Tuning a nanobody against precorrin-2 C20-methyltransferase

Target, a bacterial precorrin-2 C20-methyltransferase: MTTKGRLYGVGVGPGDPELLTVKALRLLQAAPVIAYQSATDKESIARAIVSQYLTGEQIEVPFHLPRALEPEKAKAIYDQEVEPIAQHLAAGRDVVVVCEGDPFFYGSFMYVFTRLSQHYHTEVVPGVSSLMACPVALGVPFTYYNDILTILPAPLPAEELITQLLNTDAAAIMKLGRHFTKVRDILEQLGLASRALYIERATMSQQRIVPLSEVDPAEVPYFAMIVIPSKNRL

Starting nanobody: EVQLVESGGGLVQPGGSLTLSCAASGFAKDDNVDAWYRQAPGKKRELVAAIFLDDILLYMDSVKGRFTISRDNAKNSVYLQMNSLRAEDTAVYYCARREDPDAMRLSWGQGTLVTVSS

The site spans two helical stretches of the target and nearby loops and strands. The binder's framework meets target Glu159 and Thr163, its CDR2 loop lies against Ile162, Gln189 and Leu190, and its CDR3 loop runs along Leu165 to Ala170 and reaches Arg195 and Lys231.

Numbering is sequential along each chain, not by an antibody scheme; every residue named here above 118 is the target's, and the rest are the binder's. All structures and changes in binding are computed, not measured.

1. Is F52L+L58F neutral as far as binding goes? No, it is predicted to be highly beneficial. Phe52 touched target Ile162, Gln189 and Leu190, whereas Leu52 keeps only Gln189, and Val33 eases off Leu190. However, Phe58 rests against Glu159 and Ile162, which Leu58 only grazed, and Leu47 also gains Ile162. Better coverage of this helix may explain the gain, though neither change is tested alone. Both are carried forward.

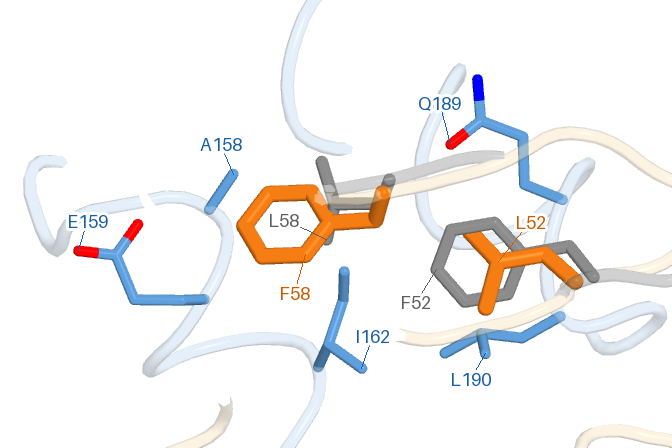
F52L+L58F near target Glu159, Ile162 and Gln189, with old side chains gray, new ones orange and target residues blue. Here and below, any dashes link polar atoms that lie close in one sampled model; the text follows the consensus of the predictions, so the two can differ.

2. What consequence does D102E+M104W have for binding? Predicted binding becomes much weaker. Glu102 keeps the salt bridge to target Lys231, but its backbone hydrogen bond moves there from Arg195. Met104 nestled among Leu165, Ala170, Leu192 and Ile228, pairing its backbone with Asn167 and Thr168. Trp104 touches more residues and bonds to Leu165 but loses that pairing, while Arg105 loses its bond to Asn167. The bulky ring may push CDR3 out of register.

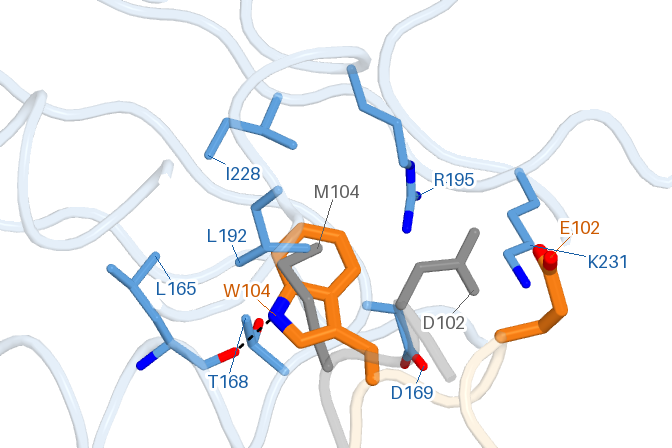
D102E+M104W among target Leu165, Thr168, Leu192, Arg195 and Lys231.

3. Is L52Y+F58K an improvement or a regression over the best design so far? A large predicted regression. Leu52 lay against target Gln189, and Phe58 against Glu159 and Ile162. The variant cannot be placed reliably, so its contacts are unknown. Lysine could in principle pair with Glu159, but it may cover Ile162 less well than a ring.

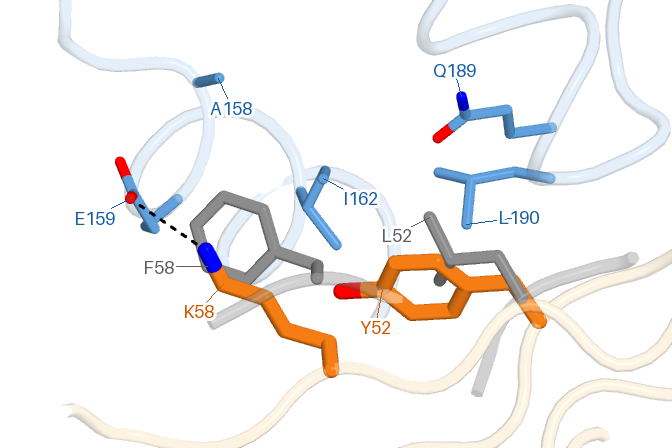
L52Y+F58K beside target Glu159, Ile162 and Gln189.

4. How does D102S+R105V bind compared with the best design so far? Much more weakly, by prediction. Ser102 keeps the backbone bond to target Arg195 and replaces the Lys231 salt bridge with a hydrogen bond. Arg105 bonded to Asn167, leaned on Thr168 and paired with the charge of Asp169; Val105 merely brushes Leu166. Losing that long, positive side chain is a plausible cause.

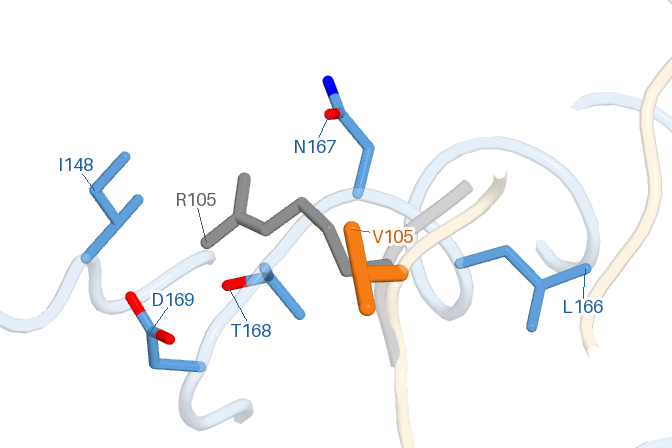
R105V beside target Leu166, Asn167, Thr168 and Asp169.

5. Is R98V+M104T a neutral change? No, it is predicted to be very detrimental. Arg98 touched target Leu166 and hydrogen-bonded to the Leu190 backbone, while Met104 reached the hydrophobic pocket around Leu192. No dependable arrangement emerges for the variant. Both replacements are short and branched, and probably cannot span those distances.

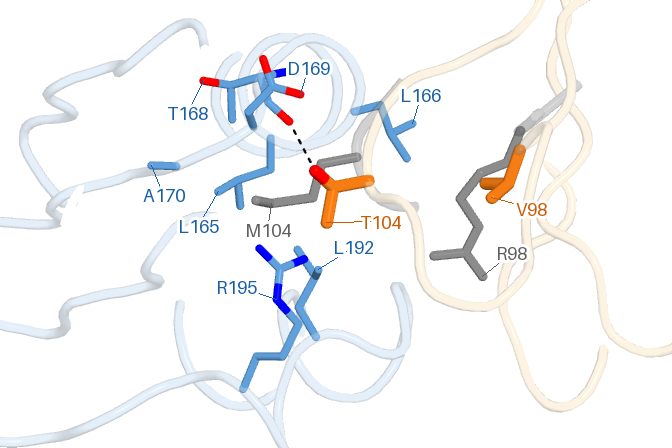
R98V+M104T near target Leu165, Leu166, Ala170 and Leu192.

6. What does L53H+L106W do to binding? Modelled binding becomes far weaker. Leu53 lay against target Gln189 and Leu190, and Leu106 against Leu166, each also making a backbone-to-backbone hydrogen bond. Rings may fit poorly where the chains approach so closely, but the variant's position is too uncertain to tell.

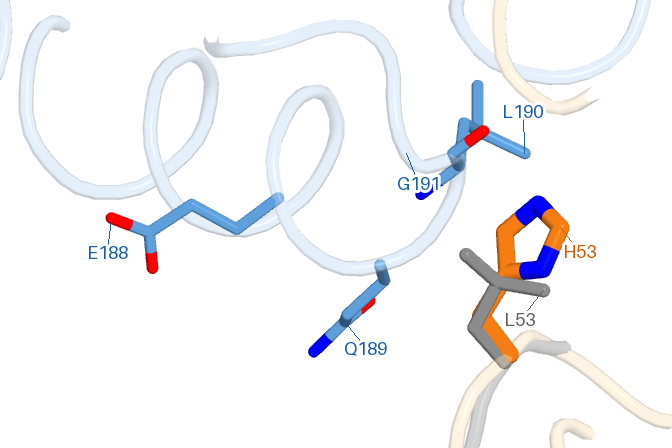
L53H laid onto the earlier design's pose, near target Gln189 and Leu190.

7. Does L52T+M104E improve on the best design so far, or regress? It regresses sharply in the prediction, with no trustworthy placement. Leu52 met target Gln189, and Met104 sat among Leu165, Leu192 and Ile228. Burying a charged glutamate there would probably be costly, although the shorter Thr52 may contribute too.

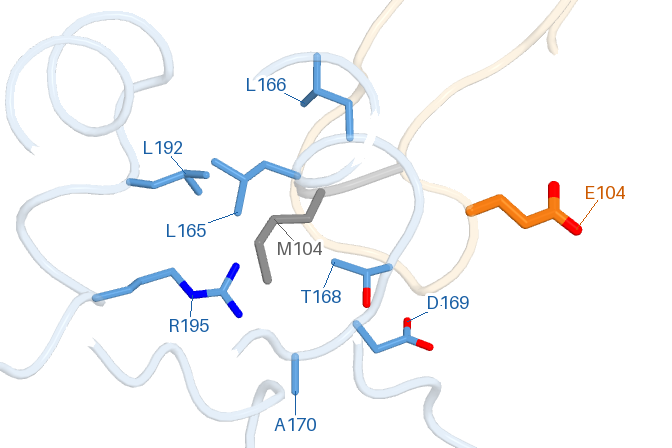
M104E laid onto the earlier design's pose, among target Leu165, Asp169, Ala170 and Leu192.

8. How does V33Y+R98F compare with the best design so far? It is expected to bind far more weakly. Val33 only skimmed target Leu166 and Leu190, both of which Arg98 engaged. The new contacts are unresolved, but phenylalanine's side chain cannot donate arginine's hydrogen bond, and two rings may crowd this patch.

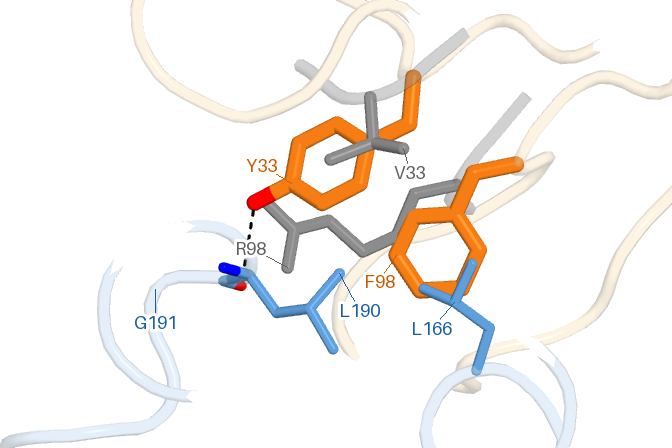
V33Y+R98F facing target Leu166, Leu190 and Gly191.

9. Is I56T+R105Q neutral for binding? No, the computed effect is strongly detrimental, and the variant finds no convincing fit. Ile56 rested on target Gln189, and Arg105 formed a salt bridge with Asp169. Threonine offers less nonpolar surface and glutamine has no charge, so either loss could matter.

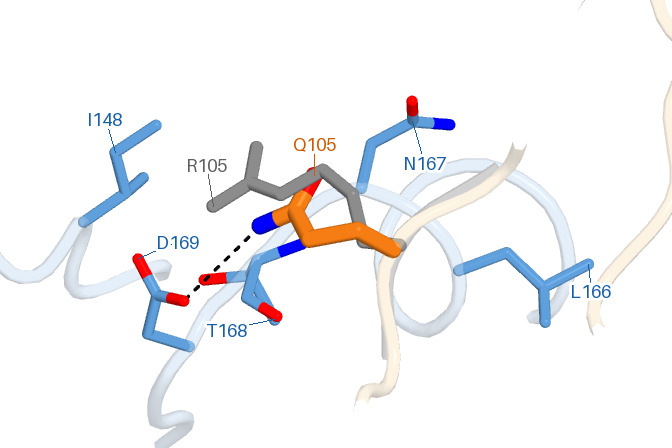
R105Q beside target Asn167, Thr168 and Asp169.

10. What consequence does V33I+D102I have? Predicted binding becomes weaker. Ile33 settles against target Leu166 and Leu190, which valine hardly reached. Ile102 keeps the backbone bond to Arg195 and touches Lys231 without a salt bridge. Nearby, Met104 gains contact with Arg195 but loses its backbone bond to Thr168, and Arg105 loses its bond to Asn167. Disturbed CDR3 hydrogen bonding may outweigh the added packing.

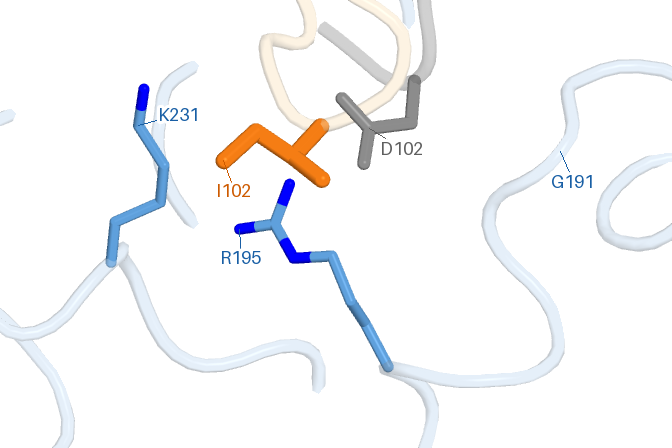
D102I near target Gly191, Arg195 and Lys231.

11. Is L52T+R98W an improvement or a regression? A large regression in predicted binding. Leu52 contacted target Gln189, and Arg98 reached the Leu190 backbone; what their replacements do is uncertain, since no reliable complex results. Rigid tryptophan may be unable to follow arginine's flexible path, but its effect cannot be separated from that of Thr52.

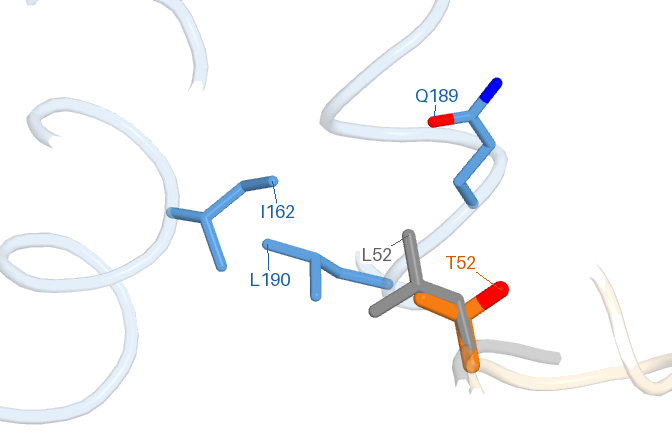
L52T laid onto the earlier design's pose, near target Ile162, Gln189 and Leu190.

12. How does L52W+D102W bind relative to the best design so far? Far more weakly in the model, and without a clear position on the target. Large rings replace Leu52, which lay against target Gln189, and Asp102, which engaged Arg195 and Lys231. Excess bulk at either site is a possible reason.

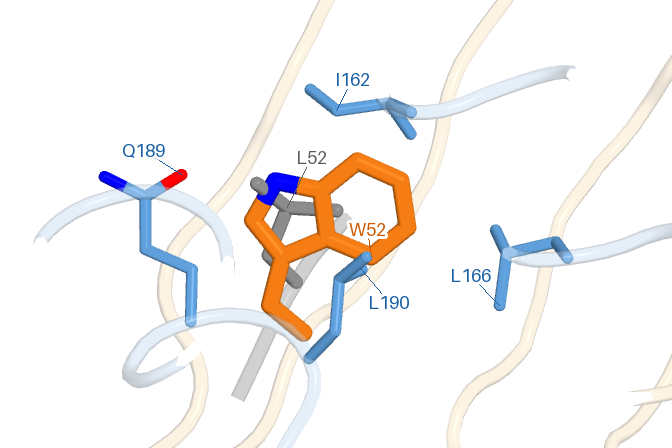
L52W near target Ile162, Leu166, Gln189 and Leu190.

13. Is L53V+F58H a neutral change? No, it is predicted to be beneficial. Val53 preserves leucine's contacts with target Gln189 and Leu190, including the backbone bond to Gln189. His58 covers Glu159 and Ile162 as phenylalanine did, and adds a hydrogen bond to Glu159. A polar ring seems suited to this partly acidic, partly greasy surface, though Val53 may share the credit. Both changes are carried forward.

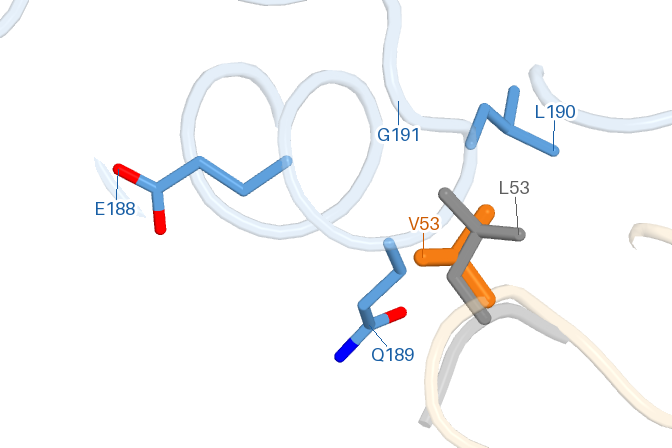
L53V beside target Glu188, Gln189 and Leu190.

14. What effect does R98M+D102W have on binding? It is predicted to become much weaker, and the new contacts cannot be established. Arg98 bonded to the backbone of target Leu190, and Asp102 to Arg195 and Lys231. Methionine is long but its side chain donates no hydrogen bond, which may matter alongside tryptophan's bulk.

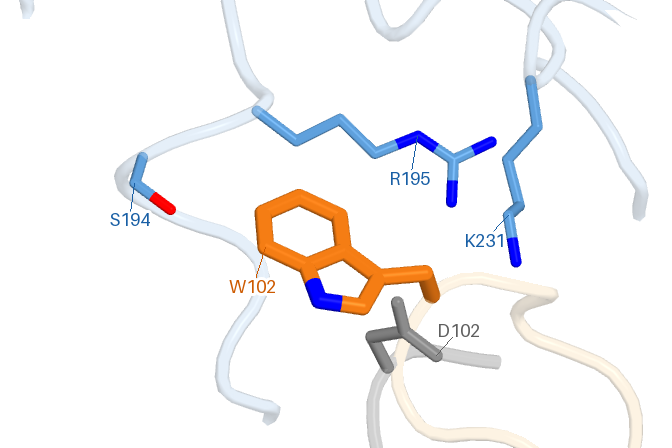
D102W near target Ser194, Arg195 and Lys231.

15. Is R98Q+L106V a step up or down from the best design so far? A long step down in predicted binding, with the variant's placement left in doubt. Both side chains shorten, so Gln98 may fall short of the target's Leu190 backbone, which arginine reached, and Val106 may cover Leu166 less well than leucine did.

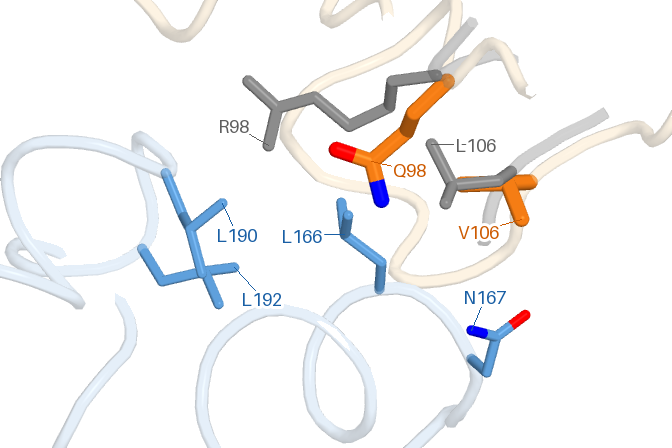
R98Q+L106V near target Leu166, Asn167 and Leu190.

16. How does A28T+D102E bind compared with the best design so far? About equally, by prediction, so it is not adopted. Position 28 has no lasting target contact before or after. Glu102 keeps the backbone bond to target Arg195 but loses the Lys231 salt bridge, and Met104 loses touch with Asp169. That bridge thus appears dispensable, and M104W becomes the likelier cause of the loss in variant 2, although the surrounding sequence differs.

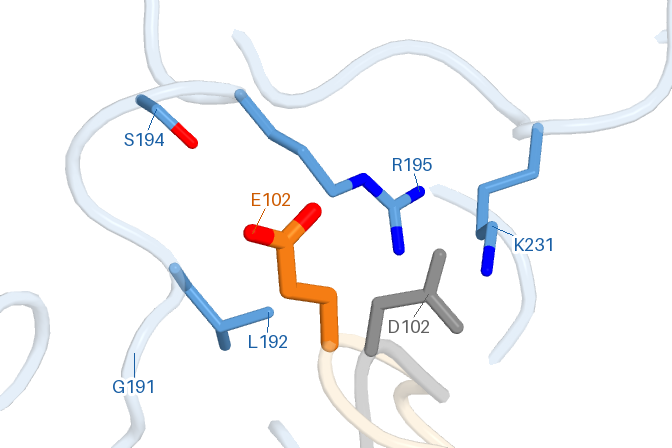
D102E near target Leu192, Arg195 and Lys231.

The best design overall is variant 13, which differs from the start by F52L+L53V+L58H. It is predicted to bind far better than the starting nanobody, with moderate confidence in the modelled interface.

Final sequence: EVQLVESGGGLVQPGGSLTLSCAASGFAKDDNVDAWYRQAPGKKRELVAAILVDDILHYMDSVKGRFTISRDNAKNSVYLQMNSLRAEDTAVYYCARREDPDAMRLSWGQGTLVTVSS

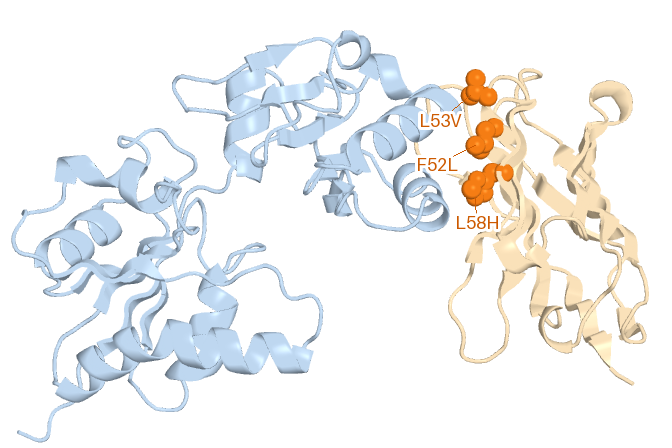
The whole final complex, with the target pale blue, the binder pale orange and side chains that differ from the start as orange spheres.

Against this target, the predictions favor a CDR3 whose backbone pairs with target Leu166 to Thr168. Its side chains are a flexible, hydrophobic Met104 in the pocket, a positive Arg105 opposite Asp169, a nonpolar Leu106 on Leu166, and a long hydrogen-bond donor, Arg98, reaching the Leu190 backbone. Position 102 appears to accept either acidic residue.

Along the helices, they favor aliphatic side chains at binder positions 52, 53 and 56 around target Gln189, and a ring at 58 that covers Ile162 and can bond to Glu159. The framework adds Tyr37 at Thr163, Lys44 at Glu160 and Leu47 at Glu159 and Ile162, none of them varied.

They disfavor variants that replace either arginine, put an aromatic ring or threonine at 52, or make 104 bulky, short or charged. Because every variant carries a pair of changes, these preferences for single positions remain inferences.